Scientist: The target is an N-6 adenine-specific DNA methylase from Bacillota: MSLVEKIREQLKNVYDPELNINVVDLGLIYGISVINEQDAEIIMTLTTPGCPLHDSITSGVKHKVESMPDIRNAFVELVWEPAWTPEKMSPDAYRQLRG

The starting minibinder is: QNPAYRYYASLSDEKLVADFDSYLNFLADIAYEDFESPGARRAFRLVHRMSQLYEEIMGPERFREILRELLRRKAERNPEKAELYAEFERRLLQ

Predicted starting complex, target first:
């Protein structure tokens, strides 16, 4: 597995508290790149503007990636374009919500 | 100022309507069998927050007109879901 793929797998342990679904299955992760095989850059969004928990979610992503032994630093960029819509959710995310 | 609000406010009416339509489809898919399931309650909270954003951007009269027209069209296309869409209207316009 590539380091990018390993990062993506780790991010499945970071949850959006409103929907209680991980950020990968919600489709919140727009990009993952690795710099010099040791630093990560994460481009992501959130489901709603003005969510009071946006700092906790982005900090959770940063901490999770930095907990990996192969990663020195993680840089998280929060973007709003393109806007997230529910169509970005994975089939697994839909199944979790249906119950 | 909220940068997400500025982005949404910059979108055309057509794009806003299309995106909100996808939120209504999402809510219908999750809440179809049980509006009170934990997943349905979570889905409704998300859609309700987005409806409040759209209302703020468009104004309450225009948003209400758009919401009612979207739901009317959905009920015409899927008569078996007409009561579901009526419930959406009641909950989202409160």
């Amino acid at each position: 597995m590539s380091l990018v793929e390993k990062i993506r797998e780790q991010l499945k342990n970071v949850y959006d508290p409103e929907l209680n679904i991980n950020v990968v299955d919600l489709g919140l992760i727009y990009g993952i790149s690795v710099i010099n095989e040791q630093d990560a850059e994460i481009i992501m969004t959130l489901t709603t503007p003005g969510c009071p928990l946006h700092d906790s979610i982005t900090s959770g992503v940063k901490h999770k990636v930095e907990s990996m032994p192969d990663i020195r630093n993680a840089f998280v960029e929060l973007v709003w374009e393109p806007a997230w819509t529910p169509e970005k959710m994975s089939p697994d995310a839909y199944r979790q919500l249906r119950g | 100022q909220n940068p997400a609000y500025r982005y949404y406010a910059s979108l055309s009416d057509e794009k806003l309507v299309a995106d909100f339509d996808s939120y209504l489809n999402f809510l219908a898919d999750i809440a179809y069998e049980d509006f009170e399931s934990p997943g349905a309650r979570r889905a409704f909270r998300l859609v309700h927050r987005m409806s409040q954003l759209y209302e703020e951007i468009m104004g309450p009269e225009r948003f209400r007109e758009i919401l009612r027209e979207l739901l009317r069209r959905k009920a015409e296309r899927n008569p078996e879901k007409a009561e579901l869409y009526a419930e959406f209207e009641r909950r989202l316009l409160q």

Colleague: Every structure here, and every gain, loss or tie, is computed rather than measured.

Scientist: Would you estimate that p.Tyr5Ile/p.Leu46Ala in the binder improves, impairs or maintains binding?

Colleague: It likely impairs it, so the starting design remains the parent. Binder Leu46, on helix 3, rests against target Leu19, Thr48 and Trp84, whereas alanine only grazes that area. Binder Tyr5 has just a faint contact with target Pro49 to lose, so the missing leucine bulk is the more plausible cause.

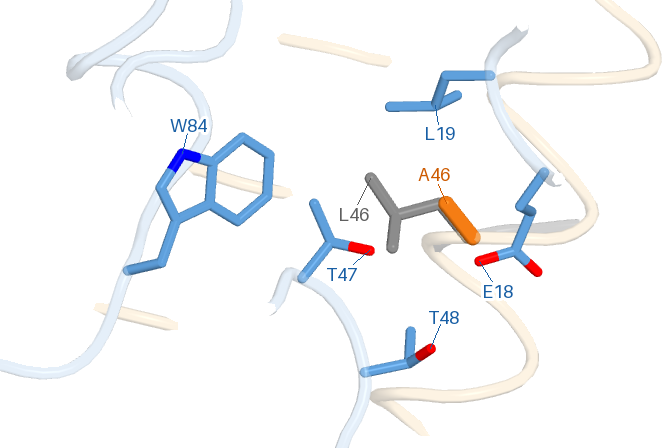
The p.Leu46Ala substitution, with the old side chain gray, the new one orange, and target Glu18, Leu19, Thr47, Thr48 and Trp84 blue. Each close-up shows one of several predicted models, with close polar atoms joined by dashes; the text counts only contacts that most of the models share.

Scientist: Is binding lost with p.Ala43Leu/p.Arg49Thr?

Colleague: Some is: predicted binding declines. Binder Arg49 forms a salt bridge with target Glu18. Threonine keeps the contact with target Thr48 but has no charge to pair with the glutamate, which may explain the drop. Binder position 43 only brushes target Leu19 either way. Elsewhere, binder Arg42 leaves target Leu97, and binder Ser22 gains a hydrogen bond to target Glu87.

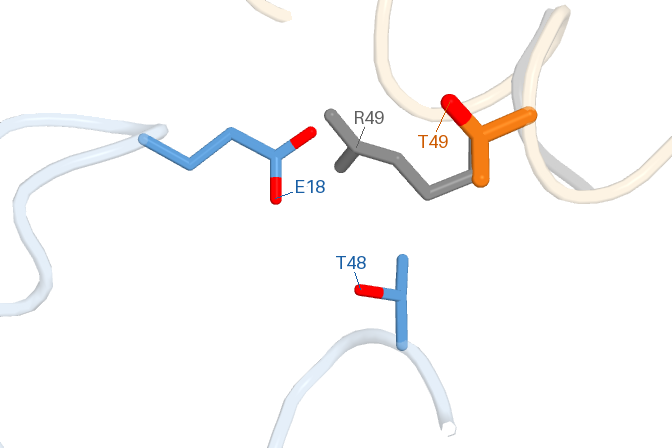
The p.Arg49Thr substitution beside target Glu18 and Thr48.

Scientist: Is the p.Phe26Lys/p.Arg42Leu variant worth pursuing for binding?

Colleague: No, it's predicted to bind far worse. In the parent, Phe26 on helix 2 nestles among target Pro86, Met89, Tyr94 and Leu97, while binder Arg42 lies against target Leu19 and Leu97. A charged lysine should suit that hydrophobic patch poorly, but the variant cannot be placed reliably on the target, so its contacts are unknown.

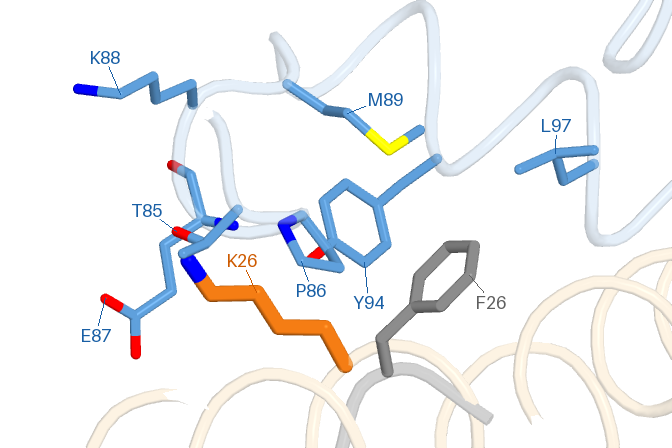
The p.Phe26Lys substitution, laid onto the parent's pose, with target residues including Pro86, Met89, Tyr94 and Leu97.

Scientist: Is p.Tyr5Phe/p.Ser22Ile likely to strengthen binding?

Colleague: Yes, it's predicted to, and this variant becomes the parent. Binder Ile22 meets target Glu87 as serine does, perhaps offering more nonpolar surface to the glutamate's carbon chain. Binder Phe5 has no lasting contact with the target. The contacts change too little to explain the gain or assign it to either substitution.

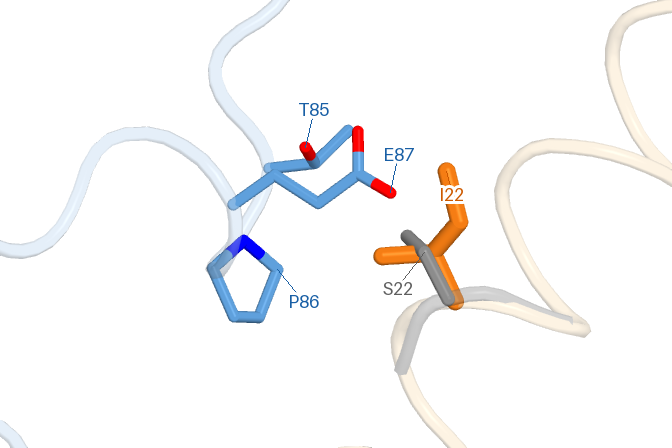
The p.Ser22Ile substitution beside target Thr85, Pro86 and Glu87.

Scientist: Assume p.Pro3Ala/p.Ala31Ser is introduced. Is binding predicted to drop?

Colleague: No, it's predicted to stay about level, and the parent is kept. Binder position 3 only skims target Trp80 with either residue, and position 31 makes no sustained contact. Both seem peripheral enough to tolerate these small changes.

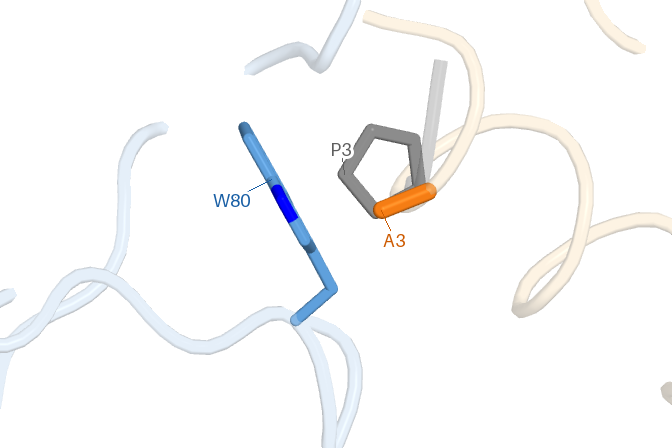
The p.Pro3Ala substitution beside target Trp80.

Scientist: What's your estimate for p.Asn2Glu/p.Leu46Ala: improved, impaired or maintained binding?

Colleague: Likely impaired. In this parent, binder Leu46 sits against target Thr47, Thr48 and Trp84, and alanine again leaves only glancing contacts. Binder position 2 loses a faint touch on target Pro49. Neither variant with Ala46 isolates it, but two declines with different partners suggest that the leucine's hydrophobic bulk matters.

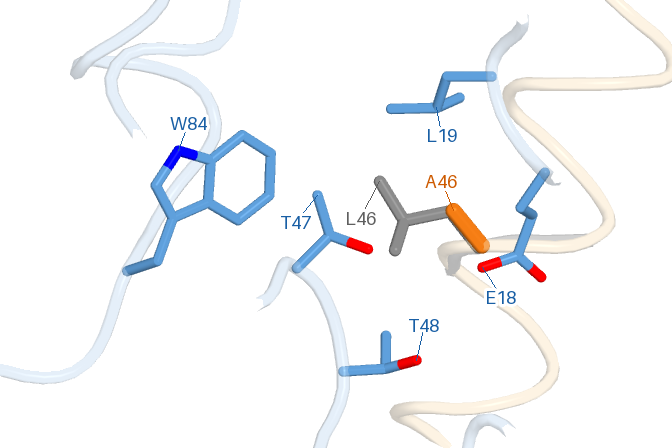
The p.Leu46Ala substitution among target Glu18, Leu19, Thr47, Thr48 and Trp84.

Scientist: Does p.Ile30Val/p.Arg42Lys cost any binding?

Colleague: No, predicted binding is roughly preserved, though neither substitution is carried forward. The parent's Arg42 lies along target Glu18 and Leu19 and hydrogen-bonds to the Glu18 backbone. Lysine bonds to the Leu19 backbone instead and contacts target Leu19 and Leu97, so one long, positive side chain seems able to replace another. At binder position 30, valine gives up target Tyr94 but keeps Leu97.

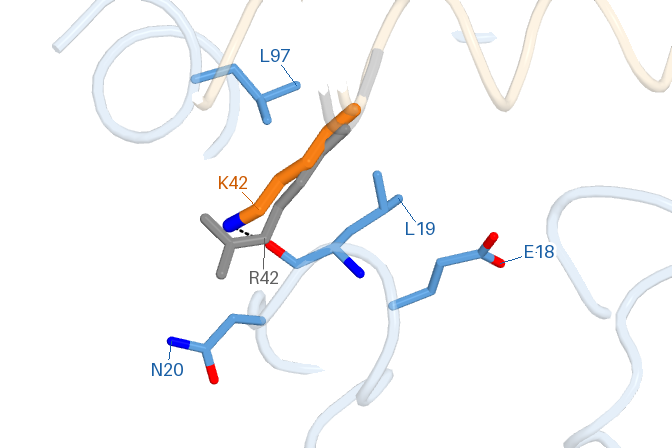
The p.Arg42Lys substitution with target Glu18, Leu19, Asn20 and Leu97.

Scientist: Is p.Asp29Gln/p.Arg42Gly worth pursuing?

Colleague: No, it's expected to bind worse. With glycine at binder position 42, the hydrogen bond disappears and little contact with target Glu18 and Leu19 remains. Binder position 29 only brushes target Tyr94 and Arg98, before and after. Given the tolerance for lysine, I infer that position 42 benefits from reach and a hydrogen-bond donor.

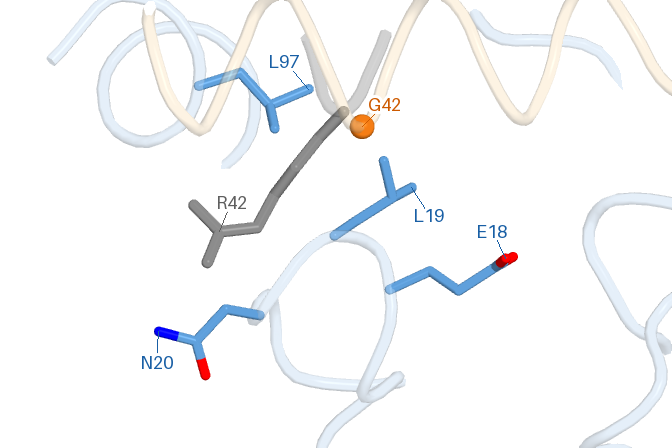
The p.Arg42Gly substitution with target Glu18, Leu19, Asn20 and Leu97.

Scientist: Is stronger binding likely with p.Ala4Trp/p.Phe26Leu?

Colleague: No, it's predicted to be much weaker. Binder Leu26 keeps target Pro86, Tyr94 and Leu97 but misses Met89, which the phenylalanine ring reaches. On helix 1, Trp4 adds the target's Leu46 to alanine's contacts with Pro49 and Trp80. Binder Ile22 gains target Thr85 and Pro86, while binder Ile30 loses target Tyr94. Crowding at position 4, poorer filling at 26, or both could outweigh the added contacts.

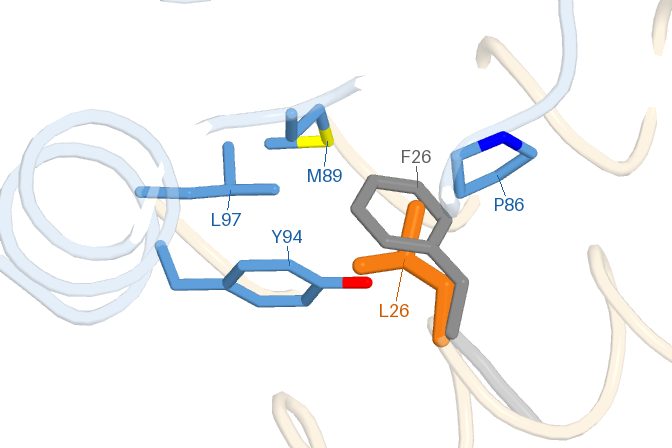
The p.Phe26Leu substitution among target Pro86, Met89, Tyr94 and Leu97.

Scientist: Suppose the parent carries p.Ala4Ser/p.Ile22Phe. Does predicted binding fall?

Colleague: Yes, it's predicted to fall. Binder Ser4 still meets target Pro49 and Trp80, but brings a hydroxyl to a largely nonpolar surface. Binder Phe22 keeps target Glu87 and adds Thr85, while binder Ile30 again loses target Tyr94. Either substitution might disturb the fit, and the contacts don't settle which.

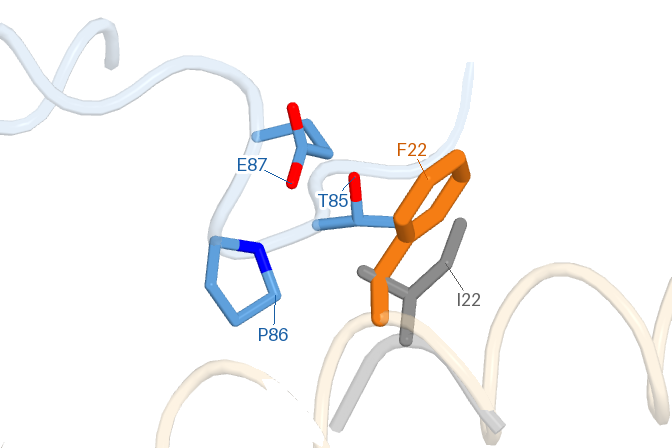
The p.Ile22Phe substitution beside target Thr85, Pro86 and Glu87.

Scientist: Do you expect p.Tyr8Glu/p.Tyr23Val to improve, impair or maintain binding?

Colleague: It likely maintains it, and the parent stays. Binder position 8 loses target Pro49 and Ala83. Binder Tyr23 hydrogen-bonds to the backbone of target Trp84 and lies along Trp84, Thr85 and Pro86, whereas valine keeps only Pro86.

However, the binder shifts. Its Lys15 now bonds to that backbone, its Asp19 bonds to target Thr85, and its Tyr7 trades target Glu81 for Pro49, while its Ala4 leaves target Pro49 and Trp80. The new contacts may offset the losses, so the tie needn't mean the tyrosines are idle.

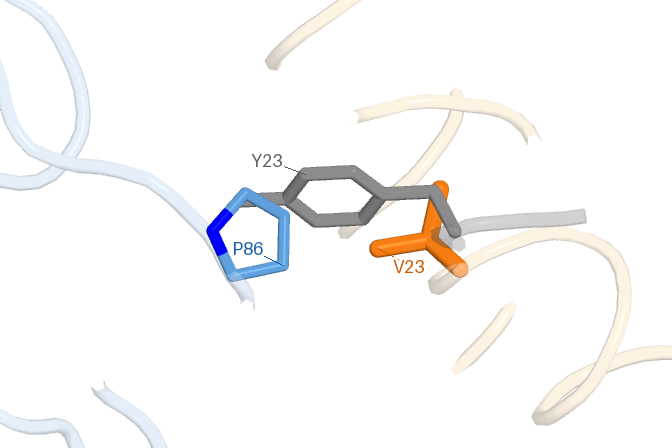
The p.Tyr23Val substitution beside target Pro86, with the parent laid onto the new pose.

Scientist: Is binding lost with p.Ala4Trp/p.Gly39Val?

Colleague: Yes, predicted binding declines sharply. Binder Trp4 reaches target Leu78 as well as Pro49 and Trp80, and binder Val39 presses on target Leu97, which glycine hardly meets. Binder Pro3 gains target Trp80, but binder Ile30 loses target Tyr94. Both variants with Trp4 fare badly despite added contacts, suggesting that its bulk disturbs how the binder sits, although Val39 may contribute here.

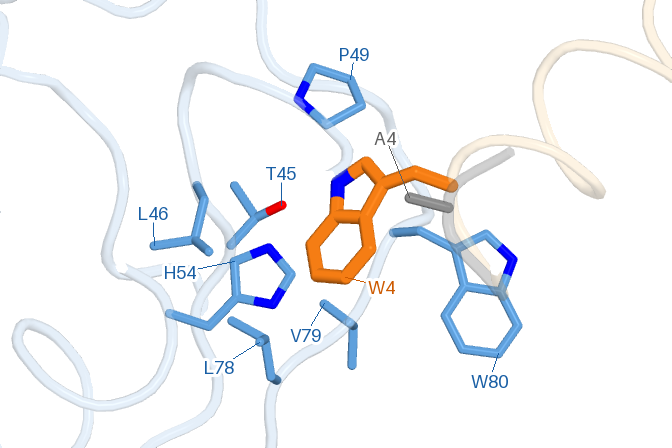
The p.Ala4Trp substitution with target residues including Pro49, Leu78 and Trp80.

Scientist: Would p.Asp13Asn/p.Met50Lys be worth taking further?

Colleague: No, its computed binding is worse. Binder Met50 rests on target Thr48, while lysine only skirts target Thr47, Pro49 and Trp84. Binder Asp19 also loses target Thr85, and binder Leu46 loses target Thr47. Since binder position 13 has no stable contact either way, the likelier cause is a charge replacing a nonpolar side chain at 50.

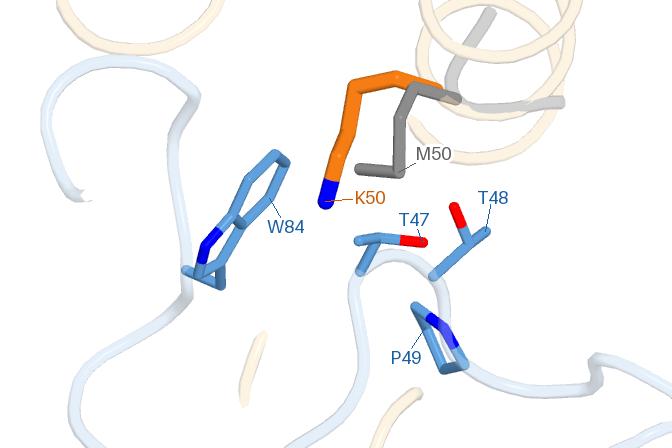
The p.Met50Lys substitution with target Thr47, Thr48, Pro49 and Trp84.

Scientist: Is p.Met50Ser/p.Leu53Gln likely to tighten binding?

Colleague: No, it's predicted to weaken it greatly. Binder Ser50 scarcely reaches target Thr48. Binder Gln53 still meets target Pro49, but puts a polar amide where leucine offers hydrocarbon to the proline ring. Binder Tyr7 gains target Pro82, yet that apparently cannot make up for two polar replacements on this hydrophobic face of helix 3.

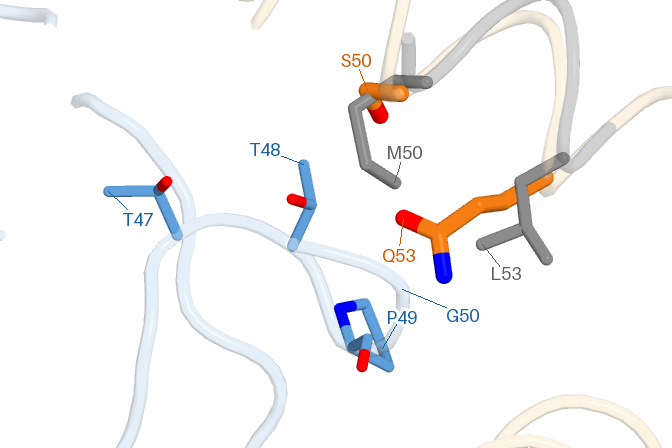
The p.Met50Ser/p.Leu53Gln substitutions beside target Thr47, Thr48, Pro49 and Gly50.

Scientist: Assume p.Ala4Thr/p.Tyr23Arg is introduced. Is binding expected to drop?

Colleague: Yes, a large drop is predicted. Binder Arg23 keeps the hydrogen bond to the target's Trp84 backbone and the contact with Pro86, but lacks the ring's close fit against Trp84 and Thr85. Binder Thr4 puts a branched, polar group against target Pro49 and Trp80. Binder Asp19 loses target Thr85, though binder Asp29 gains a salt bridge with target Arg98. Since the Val23 variant holds level, losing the ring may not be the whole explanation; the new charge or the larger residue at 4 could matter.

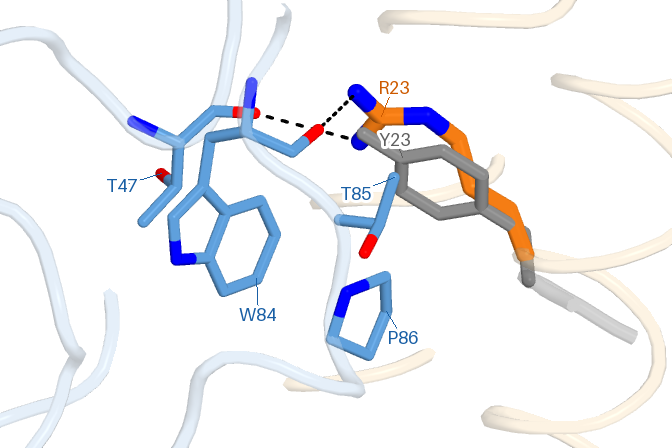
The p.Tyr23Arg substitution with target Thr47, Trp84, Thr85 and Pro86.

Scientist: Would you estimate that p.Ala4Gly/p.Glu56Arg improves, impairs or maintains binding?

Colleague: It likely improves it, and this variant becomes the parent. Binder Gly4 only grazes target Pro49 and Trp80, position 56 has no persistent contact with either residue, and binder Leu46 loses target Thr47, so the contacts don't explain the gain. Relief of crowding would fit the declines in every variant that enlarges position 4, but the charge reversal at 56 could also help.

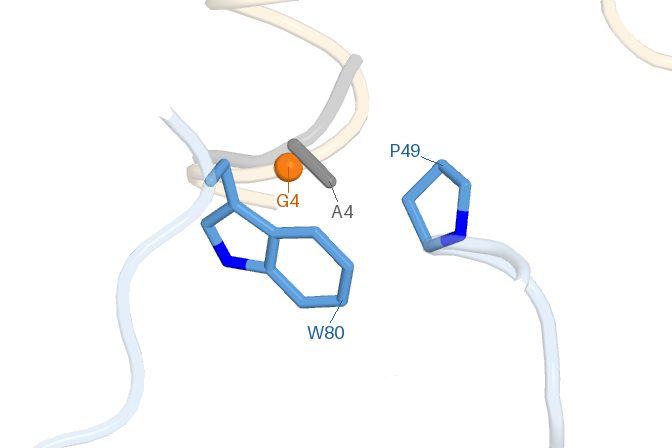
The p.Ala4Gly substitution beside target Pro49 and Trp80.

Scientist: Which design comes out best overall?

Colleague: The one carrying p.Ala4Gly/p.Tyr5Phe/p.Ser22Ile/p.Glu56Arg. It's predicted to bind far better than the starting design, with a confidently modelled interface. Its sequence is: QNPGFRYYASLSDEKLVADFDIYLNFLADIAYEDFESPGARRAFRLVHRMSQLYERIMGPERFREILRELLRRKAERNPEKAELYAEFERRLLQ

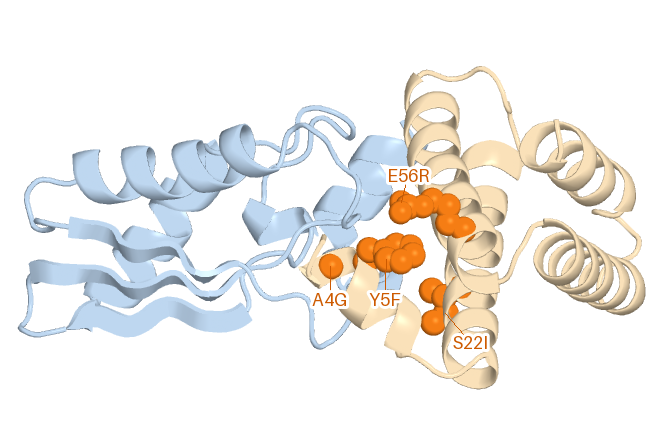
The whole final complex, with the target pale blue, the binder pale orange, and side chains that differ from the start as orange spheres.

Scientist: What does this target want from a binder?

Colleague: The predictions favor nonpolar coverage of two areas. On helix 2, aromatic Phe26 covers target Pro86, Met89, Tyr94 and Leu97, supported by isoleucine or valine at 30. On helix 3, Leu46, Met50 and Leu53 cover target Leu19, Trp84, Thr48 and Pro49.

Around these, they favor binder Arg49 paired with target Glu18, arginine or lysine at 42 near target Leu19, and Ile22 beside target Glu87. Binder Tyr23 supplies a hydrogen bond to the target's Trp84 backbone, although a shifted pose can do without that tyrosine. On helix 1, the best design lays Tyr7 against target Trp80 and Tyr8 against target Pro49, and keeps position 4 tiny.

They disfavor bulk at binder position 4, short side chains at 42 and 46, loss of the charge at 49, and charged or polar residues at 26, 50 and 53. Because the substitutions all come in pairs, each of these preferences remains an inference.